# Side-chain changes in a minibinder against an ArsR family regulator

The starting design was a 71-residue, three-helix minibinder that the model could not place reliably on its target, a DNA-binding transcriptional regulator of the ArsR family from Pseudomonadota.

Target sequence: MPARKDFHIYEEMEMTRLSAAAEQASELLKALSNPTRLKILCTLVESEKSVGQIAEALDVRENNVSQHLALLRKDRLVRTRREGQTIYYSIDDPAAQQVIALLHDLFCGPEELSRQR

Starting binder sequence: SRHFQEAASELIELFLNFLRRLGVTEEEVEEVRRELERIRAEAEGPEEMTRRLVQAMARINEAVGEELEAQ

Folding the sequences together gives this model.
Amino acid sequence: MPARKDFHIYEEMEMTRLSAAAEQASELLKALSNPTRLKILCTLVESEKSVGQIAEALDVRENNVSQHLALLRKDRLVRTRREGQTIYYSIDDPAAQQVIALLHDLFCGPEELSRQR
Amino acid sequence: SRHFQEAASELIELFLNFLRRLGVTEEEVEEVRRELERIRAEAEGPEEMTRRLVQAMARINEAVGEELEAQ
Repeated sequence: MPARKDFHIYEEMEMTRLSAAAEQASELLKALSNPTRLKILCTLVESEKSVGQIAEALDVRENNVSQHLALLRKDRLVRTRREGQTIYYSIDDPAAQQVIALLHDLFCGPEELSRQR
Repeated sequence: SRHFQEAASELIELFLNFLRRLGVTEEEVEEVRRELERIRAEAEGPEEMTRRLVQAMARINEAVGEELEAQ
């Protein structure tokens, strides 16, 4: 059996995996470029939340939040969990969680919290 | 204000390491570093800094993704 067959398959799988990673990173970066979606993702950094909880935290209308959450879910950046009649959203991607946590520190660091008092 | 700069520096390093994992050469990684560090130094406040860094990262990642598809 020629060794090239095994090597060729291995290289193809690596390139496919790298391309998928770049594509998912693209979706995350596009979402972070939108101020409202960035703020929504920041509210999810520490815990899952319902649409109502997110809207309250950001002082915006639920319909606005729902529209952005639908786009984030389509891009696989958030996932849902149903509990009774309530749907809870959370960040779906571990890389996204890490990046959002860093951005959350930029907006909600100790200096920002001091100003809020 | 110093911790905003530290968080931005960590975000930049995380992105550069991601590019290295995609196979971007060290020469190109250093060019990206210089661009992102310029944005960090020029931005007025954390909101502008974040917006400009993320926009630049998105553009760079799109170009890298196109290169991967071409191979």

Nothing was measured at the bench: all structures and effects on binding were computed. At each step, a script changed the incumbent, meaning the best binder so far, and the variant was compared with it.

## Step 1: N61F

Binder N61, in helix 3, became phenylalanine; without a settled pose, the asparagine had no assignable partners. The prediction for N61F was that binding went down. The variant could not be placed either, so contacts offered no explanation, and the starting design stayed.

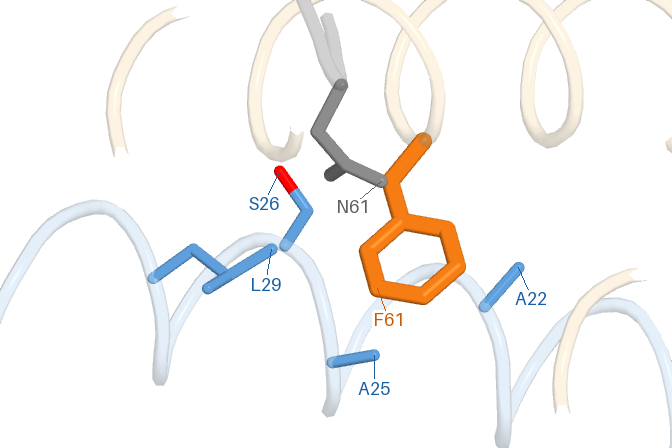
N61F near target A22, A25, S26 and L29, with the old side chain in gray, the new one in orange and target residues in blue. The close-ups each come from a single predicted structure, whose polar contacts are dashed; the discussion ignores those that don't recur across predictions.

## Step 2: N61W

The same asparagine became tryptophan, a still larger aromatic. With N61W, the target was expected to be held more weakly. The pose remained uncertain, leaving the cause open, and the change was dropped.

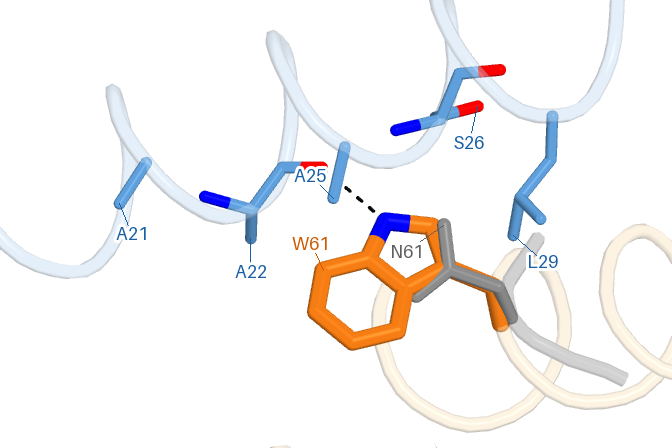
N61W with target A21, A22, A25, S26 and L29.

## Step 3: E10R

Binder E10, in helix 1 and also without defined contacts, became arginine, reversing its charge. The model expected binding to rise. The binder now took a definite position, with R10 against target L102. Arginine's long aliphatic stem can cover a leucine, and its charge may have suited the neighbourhood of target D105 better than glutamate's. E10R was carried forward.

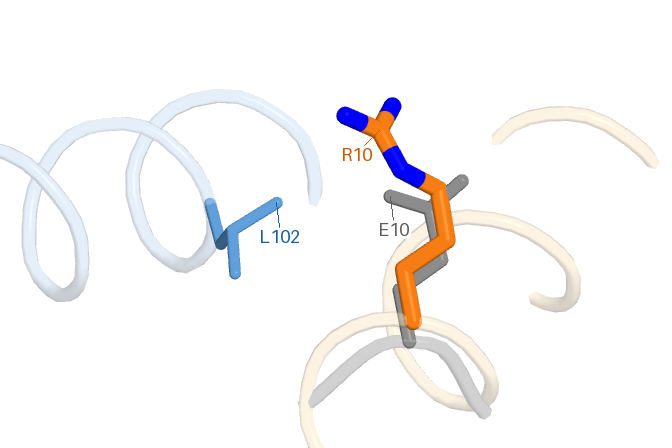
E10R beside target L102.

## Step 4: P46E

Binder P46, in helix 3, grazed target L106 and E112 and was changed to glutamate. The predicted effect was a large decrease in binding. The pose became uncertain, perhaps because the new acid repelled target E112 or because proline had helped define the start of the helix. P46 stayed.

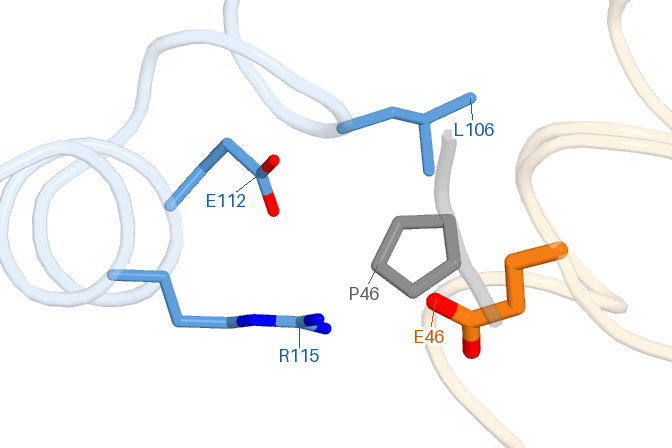
P46E with target L106, E112 and R115.

## Step 5: N61Y

In the incumbent, binder N61 hydrogen-bonded to the backbone of target A22 and rested against target L29. The model's call for N61Y was that binding fell sharply. No dependable pose emerged, and N61 was retained. All three aromatics had now fared worse here, suggesting that a short amide fitted close to the target backbone where a ring could not.

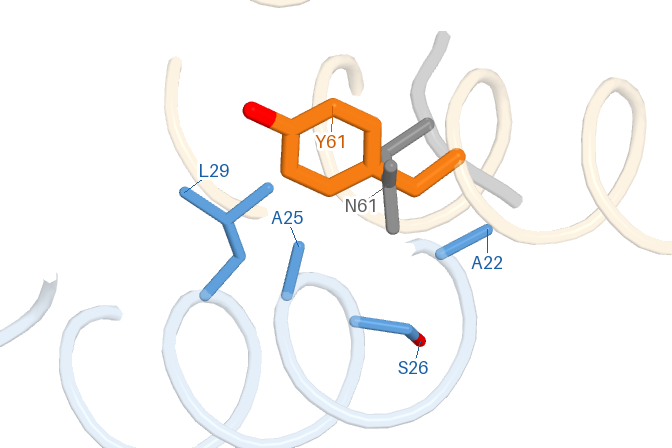
N61Y with target A22, A25, S26 and L29.

## Step 6: L68F

Binder L68, late in helix 3, lay against target L18 and was replaced by phenylalanine. The variant was predicted to hold the target more weakly. Its placement was unresolved, and L68 stayed. Both side chains are hydrophobic, so the ring's size or shape was the likelier problem.

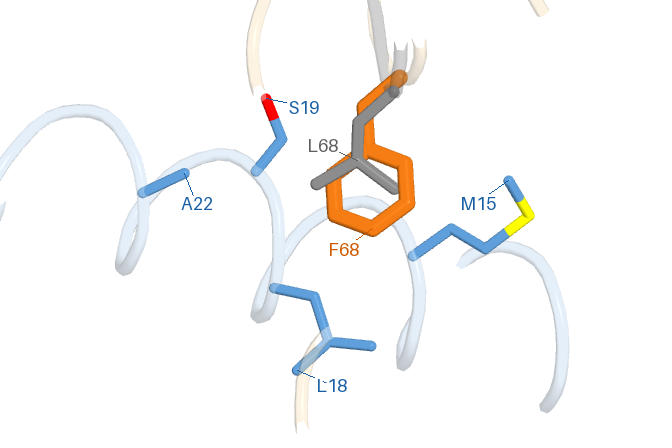
L68F with target M15, L18, S19 and A22.

## Step 7: R21V

Binder R21, in helix 1, made only glancing contact with target L18. For R21V, the model expected binding to fall. The pose was no longer defined, and the change was dropped. So light a contact explained little, though valine's low helix propensity may have contributed.

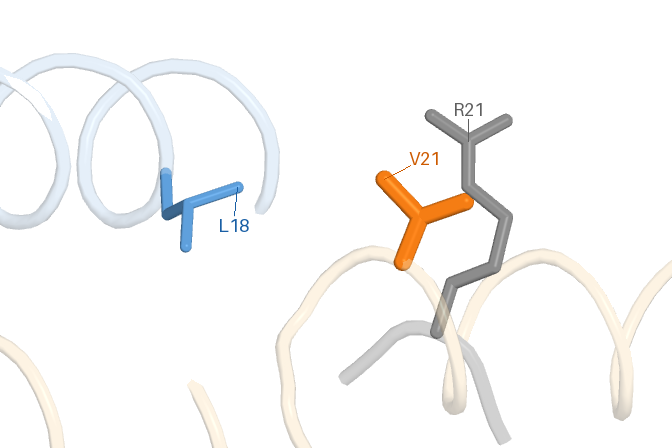
R21V beside target L18.

## Step 8: A8F and L14T

Two helix 1 residues changed together: A8, which brushed target L106, became phenylalanine, and L14, which leaned on target Q98 and L102, became threonine. The computed result was a large loss of binding. The variant had no reliable placement and was discarded. Crowding at position 8 or lost hydrophobic cover at position 14 could each have been responsible.

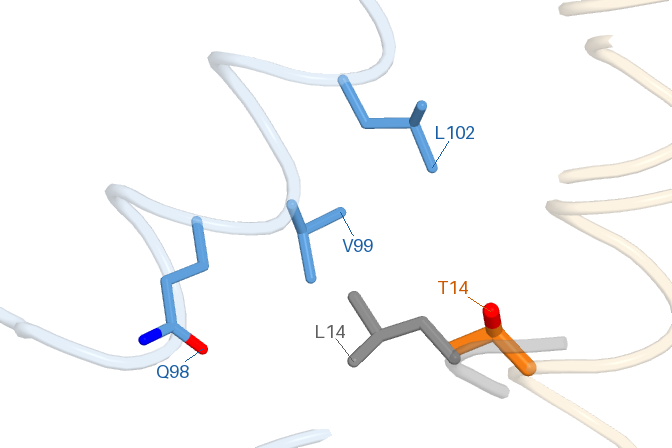
L14T with target Q98, V99 and L102.

## Step 9: F15R and L68F

Binder F15, in helix 1 and just within reach of target L29, became arginine, while L68, against target L18, again became phenylalanine. The prediction put binding far down. The binder lost its defined position, and neither change was kept. L68F alone had cost less, so F15R probably added harm, perhaps by putting a charge among hydrophobic side chains.

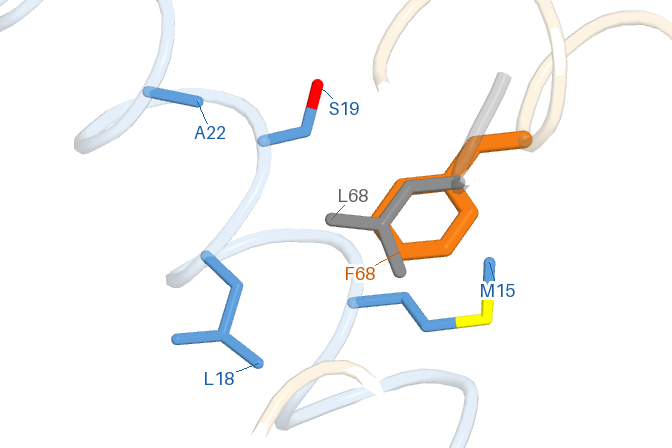
L68F amid target M15, L18, S19 and A22.

## Step 10: A8M

Binder A8, lightly touching target L106, was changed alone to methionine. With A8M, the expected hold on the target was much weaker. The model could not settle on a pose, and A8 stayed. Both variants with a larger residue here had fared badly, consistent with room for only a small side chain.

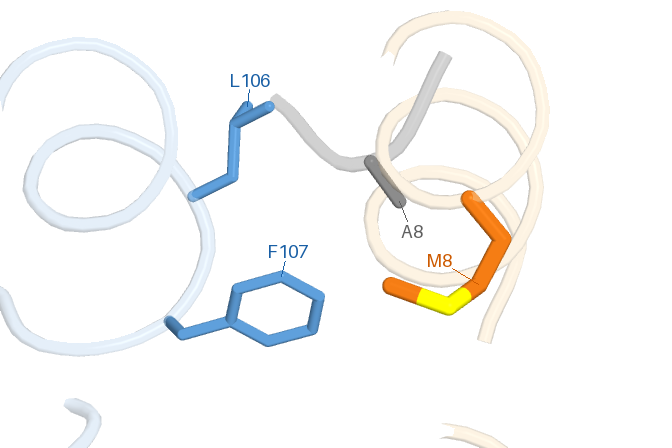
A8M with target L106 and F107.

## Step 11: F4Q

Binder F4, early in helix 1, sat against target L106 and was changed to glutamine. The model expected binding to rise substantially. Q4 met the same leucine, so the contacts alone did not explain the gain. A slimmer, flexible side chain may have fitted this edge better, covering the leucine while leaving a polar tip in water. F4Q joined E10R in the incumbent.

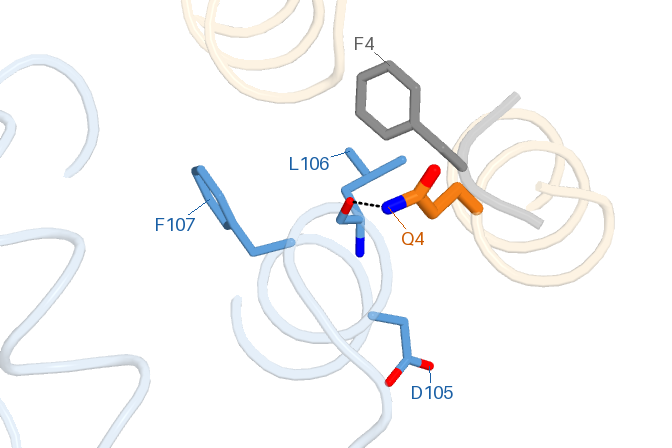
F4Q with target D105, L106 and F107.

## Step 12: L11V

Binder L11, in helix 1, nestled against target L102 and L103 and was shortened to valine. The predicted change in binding was a large decrease. V11 still reached both leucines, but the shorter, beta-branched residue probably filled the space less well or weakened the helix. Keeping the same partners was not enough, and L11 stayed.

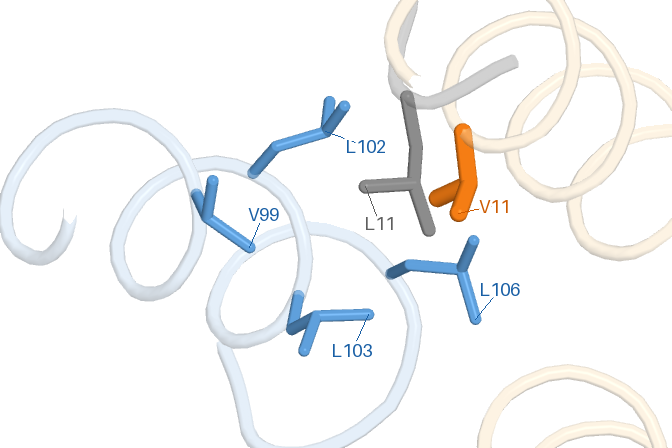
L11V with target V99, L102, L103 and L106.

## Step 13: T50Q

Binder T50, in helix 3, contacted target F107. The model's call for T50Q was that binding dropped steeply. Yet Q50 kept that contact, reached target L38 and hydrogen-bonded to the backbone of target L32. These additions did not account for the loss; burying an amide among hydrophobic residues may have cost more than the bond repaid. T50 was retained.

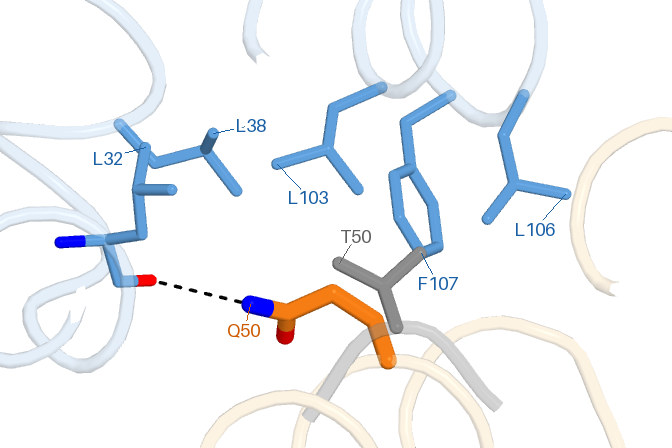
T50Q with target L32, L38, L103, L106 and F107.

## Step 14: Q4R and L11Y

Binder Q4, against target L106, became arginine, and binder L11, against target L102 and L103, became tyrosine. With both in place, the target was predicted to be held far more weakly. No clear pose remained, and the pair was dropped. A need for leucine's shape at position 11 would fit this and step 12, but the share due to Q4R was unknown.

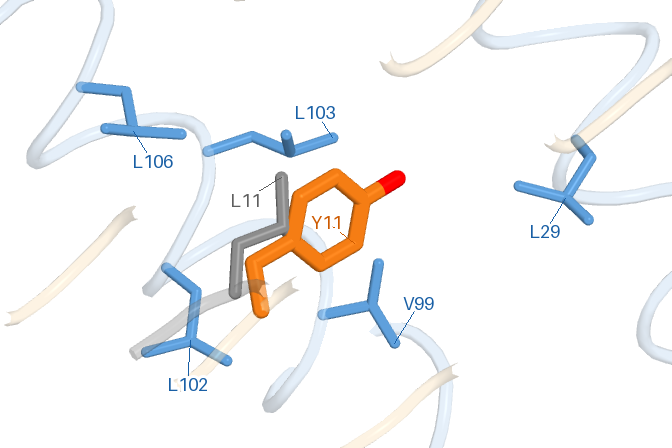
L11Y with target L29, V99, L102, L103 and L106.

## Step 15: L14Y and V32A

Binder L14, now lying against target Q98 and V99, became tyrosine. Binder V32, in helix 2 with no lasting target contact, became alanine. For the pair, the model expected binding to rise.

Y14 kept both partners and added a hydrogen bond to target Q98, while binder A32 remained off the interface. Elsewhere, binder R10 gained a salt bridge with target D105. Tyrosine's ring and hydroxyl plausibly suited this partly polar patch, but neither change was tried alone, so neither could take the credit. Both were carried forward.

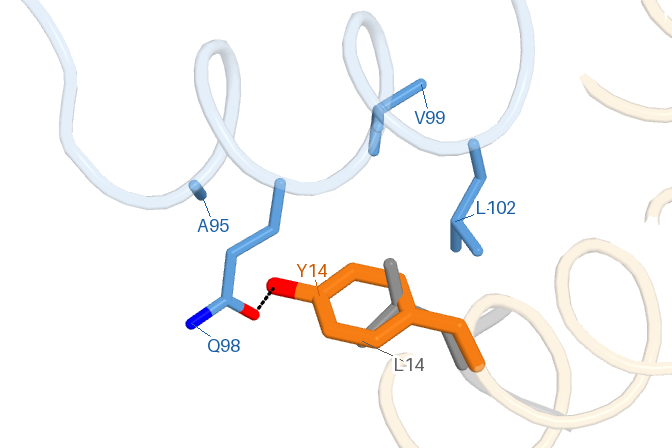
L14Y with target A95, Q98, V99 and L102.

## Step 16: H3Q

Binder H3, at the start of helix 1, rested on target D105 and P110 and was changed to glutamine. The computed effect on binding was about nil. Q3 only skimmed target P110 and E111, suggesting that close contact at this rim mattered little. The incumbent kept H3.

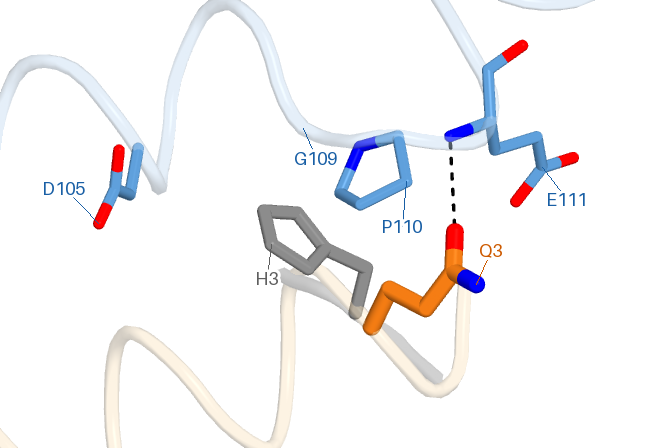
H3Q with target D105, G109, P110 and E111.

## Step 17: V54Y

Binder V54, in helix 3, fitted against target L32, S33 and L103. The prediction for V54Y was that binding went far down. The variant could not be positioned with any certainty, probably because tyrosine was too bulky for a spot between target helices. V54 stayed.

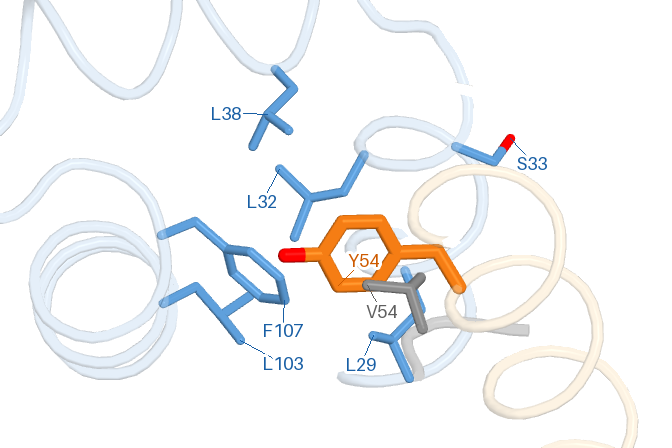
V54Y with target L29, L32, S33, L38, L103 and F107.

## Step 18: Y14H and V54M

Binder Y14, hydrogen-bonded to target Q98 and touching V99, became histidine. Binder V54, against target L32, S33 and L103, became methionine. With both changes, the modelled hold on the target was much weaker.

H14 contacted target L102 instead of its former partners, while M54 kept those of valine. Binder E62 gained a salt bridge with target K30, but binder R10 lost its bridge with target D105, and binder A7 and F18 came away from target D105 and A21, respectively. This suggested a shift that loosened helix 1, which either change could have caused. Neither was kept.

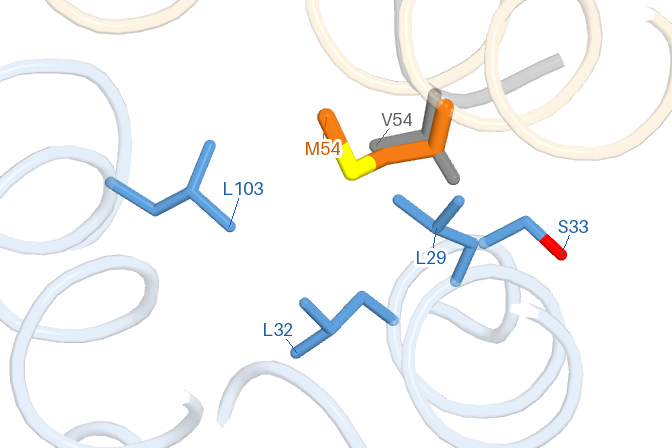
V54M with target L29, L32, S33 and L103.

## The final design

The best design overall was the incumbent from step 15, carrying F4Q, E10R, L14Y and V32A. It was predicted to bind far better than the start, and the model was confident of its interface.

Final binder sequence: SRHQQEAASRLIEYFLNFLRRLGVTEEEVEEARRELERIRAEAEGPEEMTRRLVQAMARINEAVGEELEAQ

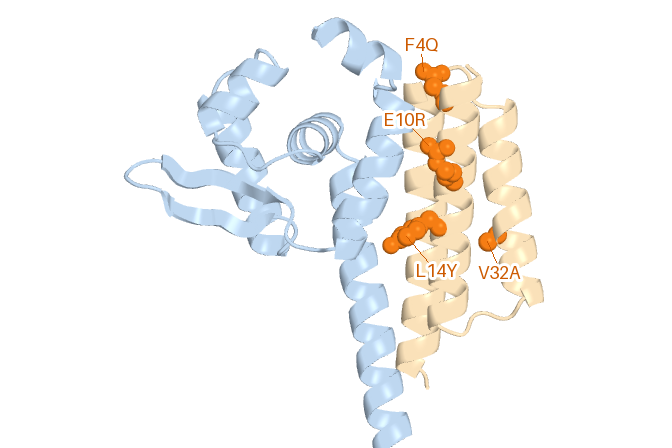
The whole final complex, with the target in pale blue, the binder in pale orange and side chains that differ from the start as orange spheres.

## What this target wanted from a binder

The predictions favored two helices laid over a leucine-rich surface. On binder helix 1, Q4, A7 and A8 gathered around target L106, L11 covered target L102 and L103, F18 met target A21 and A25, and L22 met target L18. On binder helix 3, V54 lay against target L32, S33 and L103, M57 and A58 covered target L29, and L68 reached target L18.

At the hydrophobic positions tested, the model preferred modest aliphatic side chains: alanine at binder position 8, leucine at 11 and 68, and valine at 54. Favored polar residues combined packing with a partner or likely access to water: glutamine at 4, arginine at 10 facing target D105, and asparagine at 61 bonding to the backbone of target A22. Tyrosine at 14, facing target Q98, was supported only together with V32A. Position 3 accepted histidine or glutamine.

The predictions argued against extra bulk at binder positions 8 and 54, aromatics at 61, phenylalanine at 4 or 68, and valine at 11 or 21, as well as P46E, T50Q and probably F15R. They appeared to reward fit above added contacts, since a new hydrogen bond or salt bridge could accompany a large predicted loss of binding.